The target is the crp-type helix-turn-helix domain of the transcriptional regulator ArcR from Staphylococcus aureus.

Target sequence: KFAKDRIIKLICHLCQTVGYDQDEFYEIKQFLTIQLMSDMAGISRETAGHIIHELKDEKLVVKDHKNWLVSKHL

Starting nanobody, numbered sequentially along its chain: QWQLVESGGGLVQAGGSLRLSCTASGFTGNIFFIGWYRQTAGNEREWVALITALGYTSYADSVKGRFTISRDNAKNTVYLQMNSLKPEDTAVYYCTAYVVSDSGDPVEFYWGQGTPVTVSS

The two are predicted to dock like this:
């Protein structure tokens, strides 16, 4: 229930600190994985994966090779 | 007050090795991971490697298989063993730390002052 909010807060914070502003979206280069997100949010990898799948379905994040492209509407 | 102290940089011949160290101290909150970025003049900082408090490691494609990150929990120190160095590894290497509060909220992404590495051909 609150796990999705924690993942969203994490991604938004990473966009603001180490992300690259590409006008229409933020790009987080390379380091961010489902495992890392789960560790940082304090949830299981399975739960983090489920949440990321939901965000992808909503077109709020996209994994492009090793990089994450993040909607500015996230 | 918090500190990230890097050491181990220097001049090395191509094919050689260096070991960088980063010691973190004085942080309020929990260091969730420590890692390394590098930067050449006129370019954006490039992520290199990280290690989390739970021991998960990850590497940039350009260094995978040549660099190894490790942590000494007793010393709160992270090491980057850089083997098979190439001239394109020449950069200033920055230790970084991602910190969260006791409640798990993001606090900040901290940067060290950098340690120069030069790999001559």
């Amino acid at each position: 229930k609150f796990a999705k909010d924690r993942i969203i807060k994490l991604i938004c914070h990473l966009c603001q600190t180490v992300g690259y502003d590409q006008d229409e979206f933020y790009e987080i280069k390379q380091f961010l994985t489902i495992q890392l997100m789960s560790d940082m949010a304090g949830i299981s990898r399975e739960t983090a994966g489920h949440i990321i799948h939901e965000l992808k379905d909503e077109k709020l994040v996209v994994k492009d090779h090793k990089n994450w492209l993040v909607s500015k509407h996230l | 007050q918090w500190q990230l102290v890097e050491s181990g940089g220097g001049l090395v011949q191509a094919g050689g090795s260096l070991r960088l160290s980063c010691t973190a101290s004085g942080f309020t909150g929990n260091i969730f991971f420590i890692g390394w970025y590098r930067q050449t003049a006129g370019n954006e900082r490039e992520w290199v490697a990280l290690i989390t408090a739970l021991g998960y490691t990850s590497y940039a494609d350009s260094v995978k298989g040549r660099f190894t990150i490790s942590r000494d929990n007793a010393k709160n120190t992270v090491y980057l063993q850089m083997n098979s160095l190439k001239p394109e590894d020449t950069a200033v290497y920055y230790c970084t730390a991602y910190v969260v509060s006791d409640s798990g909220d993001p606090v900040e992404f901290y940067w060290g002052q950098g340690t120069p590495v030069t790999v001559s051909s």

Every structure and binding outcome here is computed, and none comes from a measurement.

The first step makes two swaps in the binder, F32→Y in CDR1 and L54→R in CDR2, and the predicted effect is positive. The starting nanobody has no reliable placement on the target, whereas this variant does. Y32 rests against target L10 and M40 and hydrogen-bonds to the M40 backbone, a bond that a phenylalanine side chain cannot make. R54 lies against target D39, where a positive charge plausibly suits better than leucine. Either swap could be responsible, and both carry forward in the incumbent, the best design so far.

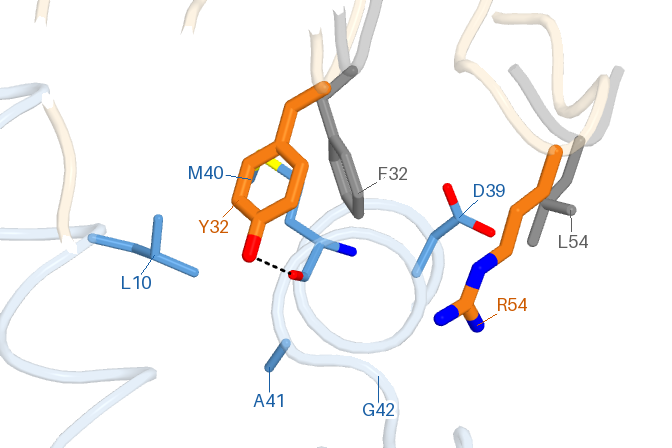
F32→Y and L54→R, with old side chains in gray, new ones in orange, and target L10, D39, M40, A41 and G42 in blue. Each close-up shows one of several predicted models, with close polar atoms joined by dashes; the text follows the consensus of the predictions, so the two can differ.

Next come S58→H in CDR2 and V107→Y in CDR3, with a negative predicted effect. In the incumbent, S58 has no consistent partner and V107 only grazes target H13. Both replacements are larger and may crowd the interface, but the variant cannot be placed reliably and these sparse contacts do not explain why. Neither swap is kept.

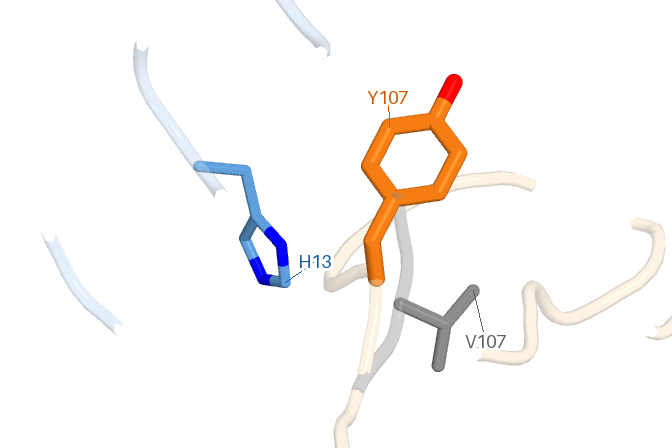
V107→Y beside target H13, with the variant overlaid on the incumbent's pose.

Step three pairs V107→Y with Y98→E, also in CDR3. The predicted effect is strongly negative. Binder Y98 sits among target L10, H13, L14 and M40 and hydrogen-bonds to H13, while the variant finds no dependable pose. Glutamate would put a charge against a largely nonpolar patch, which may be why this pair fares worse than the previous one.

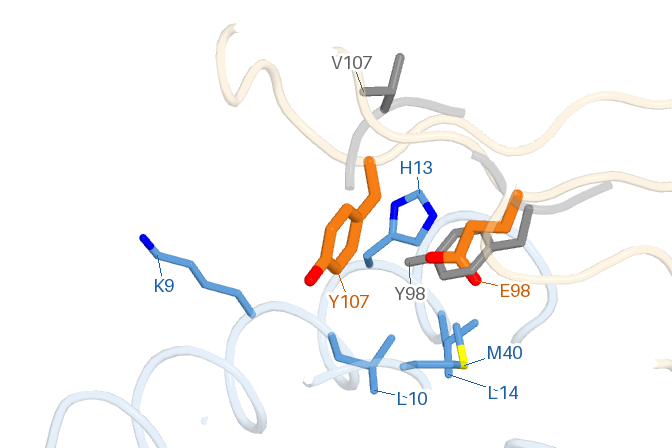
Y98→E and V107→Y with target K9, L10, H13, L14 and M40.

Combining Y98→E with F109→R in CDR3 also has a strongly negative predicted effect. Binder F109 covers target L14, T17 and V18, next to the patch under Y98. The pair replaces two aromatic rings on the same target helix with charged groups, and no clear binding mode remains. Lost nonpolar contact is a possible cause, though the step does not separate the swaps.

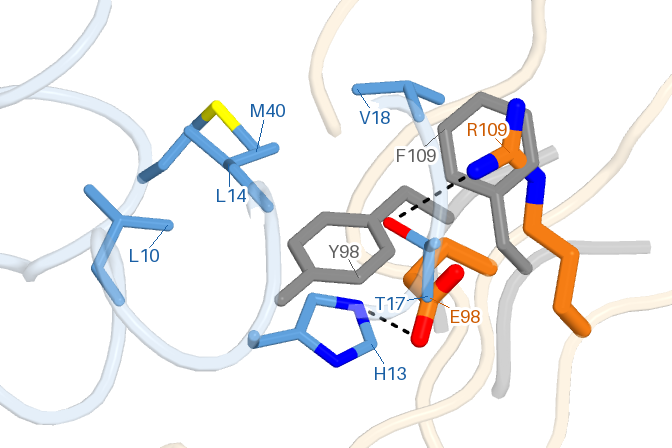
Y98→E and F109→R with target L10, H13, L14, T17, V18 and M40.

For F33→L in CDR1 with F109→N, the predicted effect is negative. Binder F33 meets a hydrophobic cluster formed by target F31, L36 and M40. Leucine keeps the nonpolar character but not the flat ring, and asparagine is probably too short to cover target L14, T17 and V18 as F109 does. The variant's placement is uncertain.

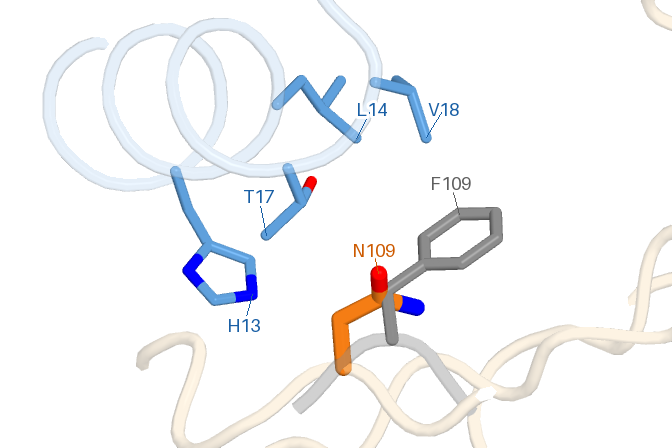
F109→N near target H13, L14, T17 and V18.

Step six introduces Y98→R and E108→P in CDR3, and its predicted effect is strongly negative. Like glutamate, arginine brings a charge to the patch around target L10, L14 and M40, and again no settled pose emerges. Binder E108 only brushes target H13, so any harm from proline more likely comes from constraining the loop's backbone than from a lost contact.

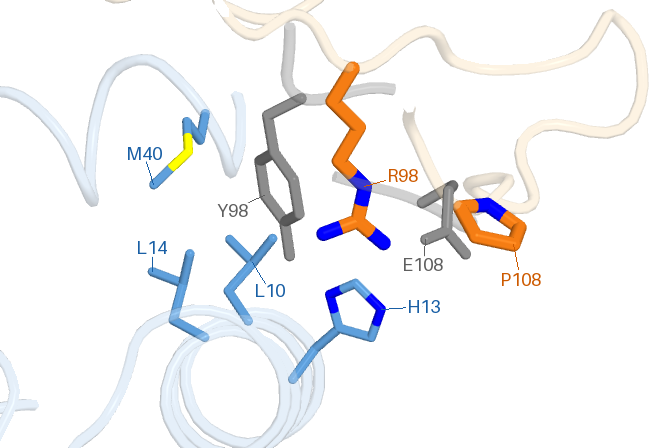
Y98→R and E108→P overlaid on the incumbent's pose, with target L10, H13, L14 and M40.

The CDR3 swaps D105→E and E108→Q give a negative predicted effect. Binder D105 forms a salt bridge with target K9. Glutamate keeps that charge but holds it one carbon farther out, while glutamine removes a charge near target H13. Altered geometry or electrostatics could matter, but without a trustworthy pose the cause stays open.

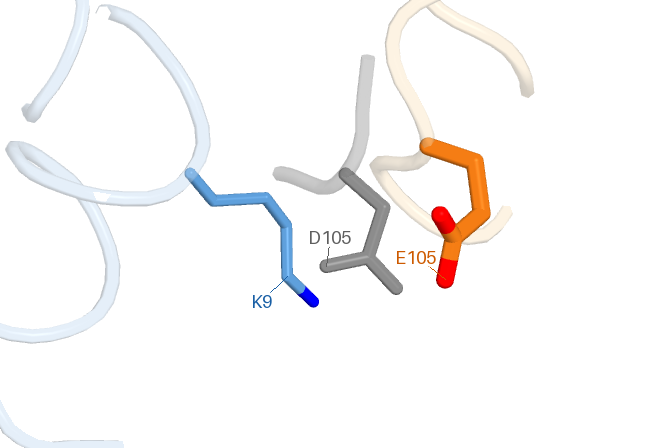
D105→E beside target K9.

With Y56→T in CDR2 and Y98→F, the predicted effect is negative. Binder Y56 hydrogen-bonds to target T33 and leans on Q35 and L36, a reach that threonine is unlikely to match. Phenylalanine at 98 retains the ring but lacks the hydroxyl for bonding to target H13. Either loss might account for the poorly defined complex.

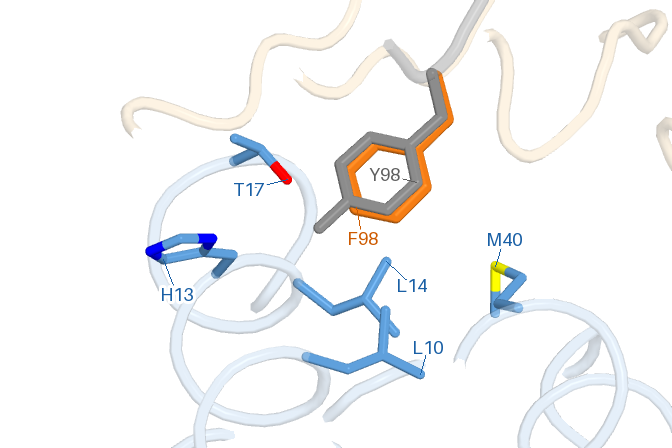
Y98→F among target L10, H13, L14, T17 and M40.

Step nine makes L50→Y and Y56→I, both in CDR2, and the predicted effect is again negative. Binder L50 fits against target F31 and L36, where tyrosine may be too bulky or too polar. Isoleucine at 56 gives up the side-chain hydrogen bond to target T33. The variant has no convincing placement.

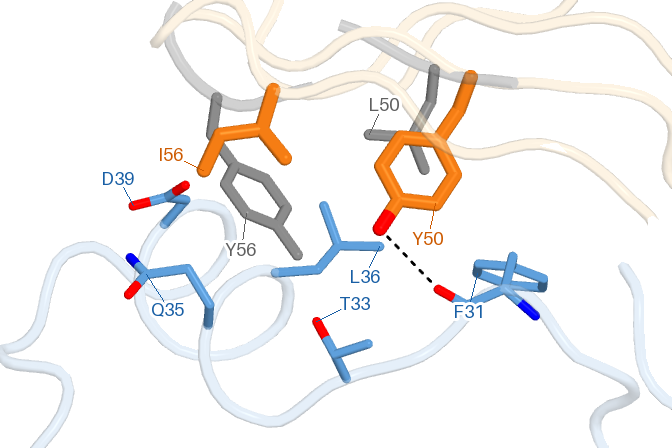
L50→Y and Y56→I with target F31, T33, Q35, L36 and D39.

Y56→L together with P106→A in CDR3 has a negative predicted effect. Leucine likewise cannot bond to target T33. Binder P106 lies against target K9, L10 and H13, and alanine offers less surface and a looser backbone, which may help explain the unresolved pose. The design from step one remains the incumbent.

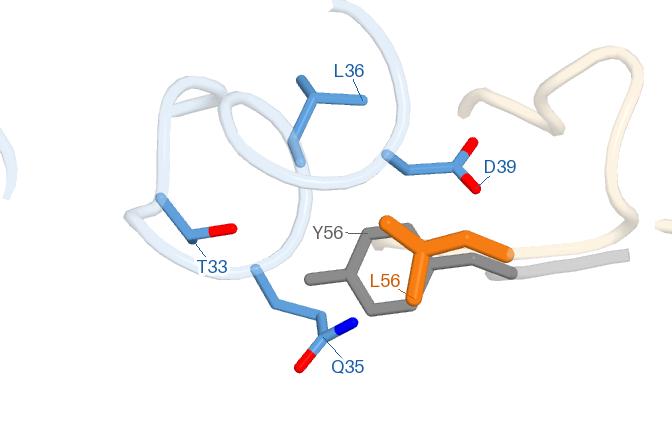
Y56→L near target T33, Q35, L36 and D39.

Step eleven combines Y98→V with F109→R. The predicted effect is strongly positive, and the nanobody shifts on the target. V98 touches target T17 instead of the tyrosine's broad patch, while R109 lies along target T17 and V18. Binder Y32 now contacts and hydrogen-bonds to target H13, apparently taking over a role of Y98, and R54 gains a bond to the target D39 backbone. Three binder contacts are lost: F33 with target M40, Y56 with target T33, and the D105 salt bridge with target K9.

This variant differs from that of step four only at position 98, so alongside R109, valine is clearly favored over glutamate. A small nonpolar residue may permit the new pose where a charged one does not. Both swaps enter the incumbent.

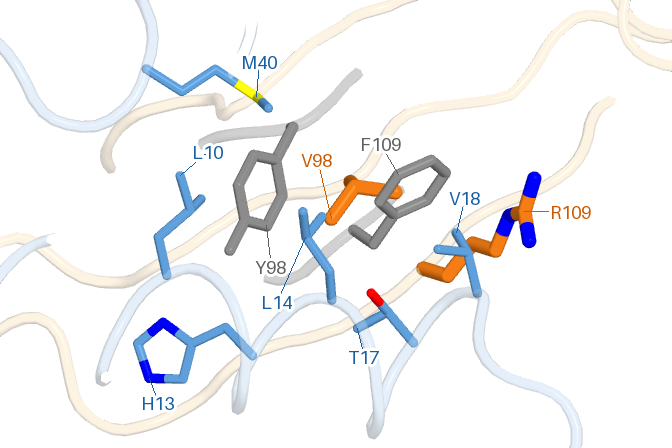
Y98→V and F109→R with target L10, H13, L14, T17, V18 and M40.

On this background, F33→Y with D105→G has a strongly negative predicted effect. Binder F33 now rests on target F31, and D105 makes only glancing contact with target H13. An added hydroxyl may be unwelcome in the nonpolar surroundings of position 33, and glycine may loosen CDR3. No reliable pose is available to distinguish these explanations.

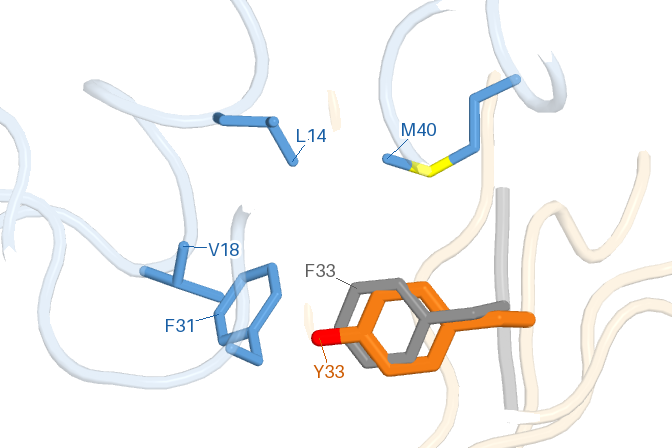
F33→Y overlaid on the incumbent's pose, with target L14, V18, F31 and M40.

When F33→Y is instead paired with Y56→N, the predicted effect is also strongly negative. Here the complex remains defined, with Y33 contacting target M40 in place of F31. N56 trades the tyrosine's contacts with target Q35, L36 and D39 for a hydrogen bond to D39, and binder R54 loses its bond to that residue's backbone. Two large losses sharing F33→Y cast suspicion on it, although neither tests it alone.

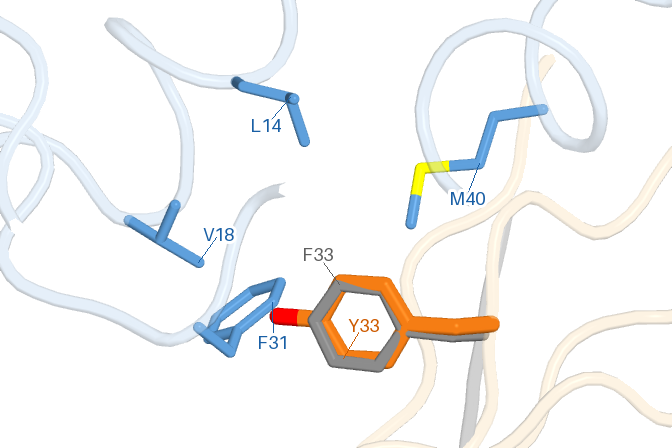
F33→Y among target L14, V18, F31 and M40.

Step fourteen makes Y32→L and R54→L, with a strongly negative predicted effect. Leucine at 32 removes both the ring that meets target L10, H13 and M40 and the hydroxyl that bonds to H13. Leucine at 54 removes the charge and hydrogen-bonding side chain beside target D39. The pose becomes uncertain, suggesting that nonpolar bulk is not enough at one or both sites.

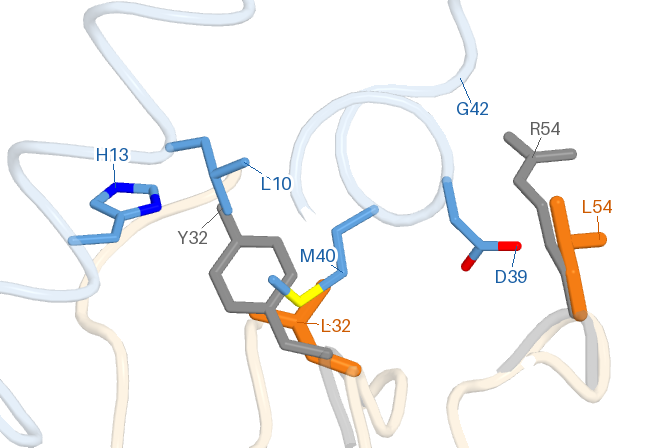
Y32→L and R54→L overlaid on the incumbent's pose, with target L10, H13, D39, M40 and G42.

R54→L and R109→F restore two starting residues, and the predicted effect is strongly negative. The binder gives up the arginine at target D39 and the one along target T17 and V18, and it no longer docks in a clear way. Phenylalanine at 109 may suit the earlier pose better than the shifted one, but the loss of R54 could equally explain the result.

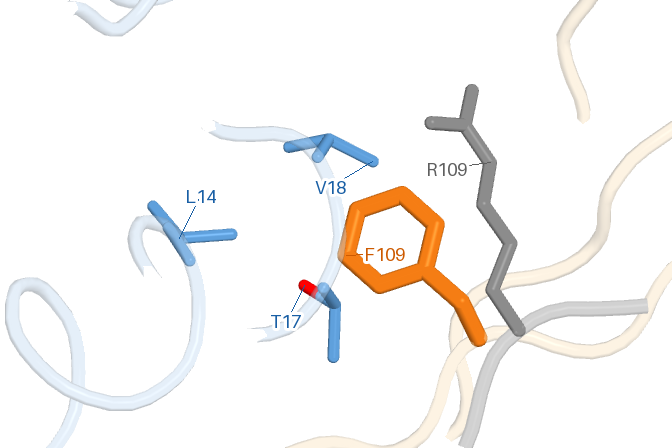
R109→F beside target L14, T17 and V18.

For F33→M with V98→Y, the predicted effect is strongly negative as well. Methionine puts a flexible chain where a ring meets target F31. Tyrosine is accommodated at 98 in the earlier pose, but may not fit the space valine occupies beside target T17. The variant lacks a dependable placement, and the incumbent stands.

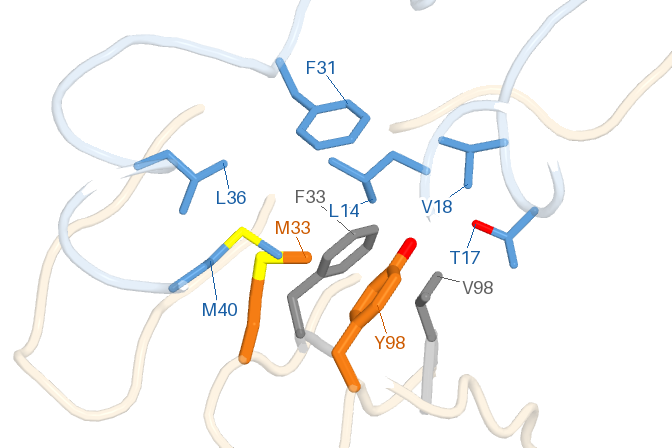
F33→M and V98→Y with target L14, T17, V18, F31, L36 and M40.

Step seventeen brings Y56→S and P106→G, and the predicted effect is positive. S56 touches and hydrogen-bonds to target D39, giving up the tyrosine's contacts with Q35 and L36. G106 skims target H13, whereas P106 has no consistent partner in the shifted pose. Elsewhere, binder S58 gains a hydrogen bond to the target F31 backbone, and the backbone of binder G104 gains one to target K9. The salt bridge from binder E44 to target K29 disappears, as does the bond from R54 to the target D39 backbone.

Smaller residues may let both loops settle closer. Since N56 also bonds to target D39 in a losing variant, that bond alone does not guarantee a gain. Both swaps join the incumbent.

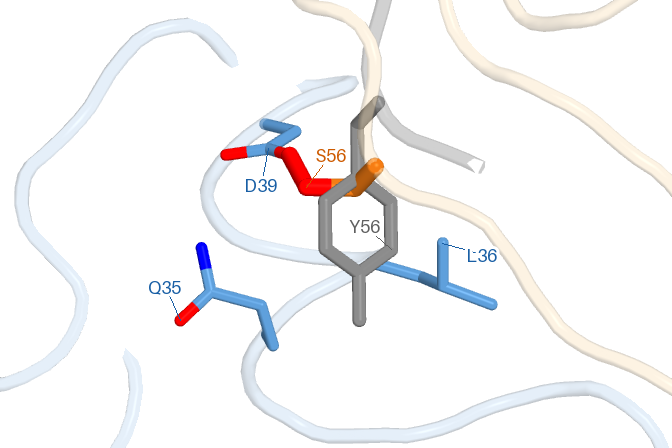
Y56→S near target Q35, L36 and D39.

Step eighteen revisits S58→H and V107→Y, now with a strongly negative predicted effect. Both positions have more to lose than in step two: S58 bonds to the target F31 backbone, and V107 nestles against target H13, Q16 and T17. Larger rings probably disrupt these close fits, and the variant cannot be positioned with confidence. Neither swap is kept.

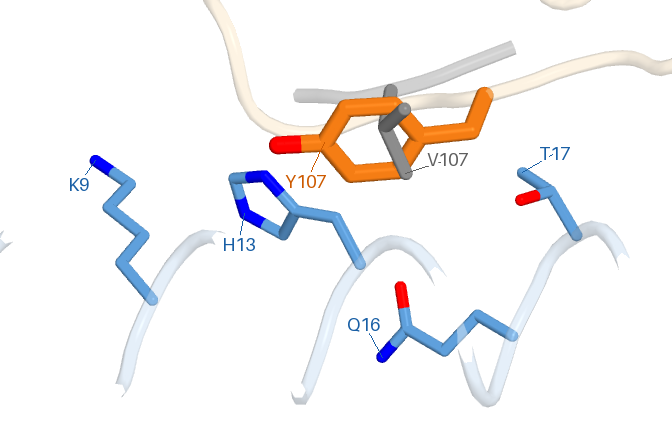
V107→Y with target K9, H13, Q16 and T17.

The best design overall is the incumbent from step seventeen, carrying F32→Y, L54→R, Y56→S, Y98→V, P106→G and F109→R. Relative to the start, the predicted effect is strongly positive, and the interface is modelled with confidence.

Final sequence: QWQLVESGGGLVQAGGSLRLSCTASGFTGNIYFIGWYRQTAGNEREWVALITARGSTSYADSVKGRFTISRDNAKNTVYLQMNSLKPEDTAVYYCTAVVVSDSGDGVERYWGQGTPVTVSS

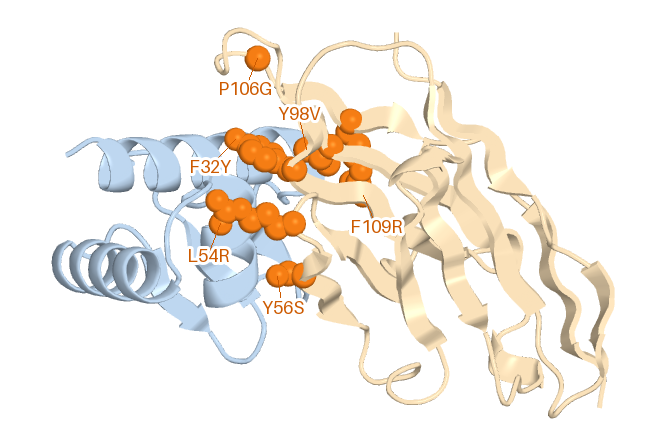
The whole final complex, with the target in pale blue, the binder in pale orange, and side chains that differ from the start as orange spheres.

The predictions favor a binder that engages two neighboring parts of ArcR. Along the target helix from K9 to V18, they favor tyrosine at binder position 32, bridging target L10 and M40 while bonding to H13. Compact valines at 98 and 107 meet target T17, and arginine at 109 lies along T17 and V18 and bonds to the T17 backbone. With glycine at 106, binder D105 again forms a salt bridge with target K9, and the CDR3 backbone bonds to target K9 and H13.

Across target Q30 to G42, the favored binder places nonpolar W47 and L50 on target F31 and surrounds target D39 with T52, arginine at 54 and serine at 56. A second serine, at 58, bonds to the target F31 backbone. Beyond these two regions, framework D61 adds a salt bridge to target K66.

The predictions disfavor variants with a charge at binder position 98, bulky rings at 50, 58 or 107, or leucine at 32 or 54. They also disfavor every tested replacement of binder F33, although it is not among the final design's main contacts. Because all swaps come in pairs, these preferences apply to combinations and depend on the pose: arginine at 109 is favored beside valine at 98, but not beside glutamate.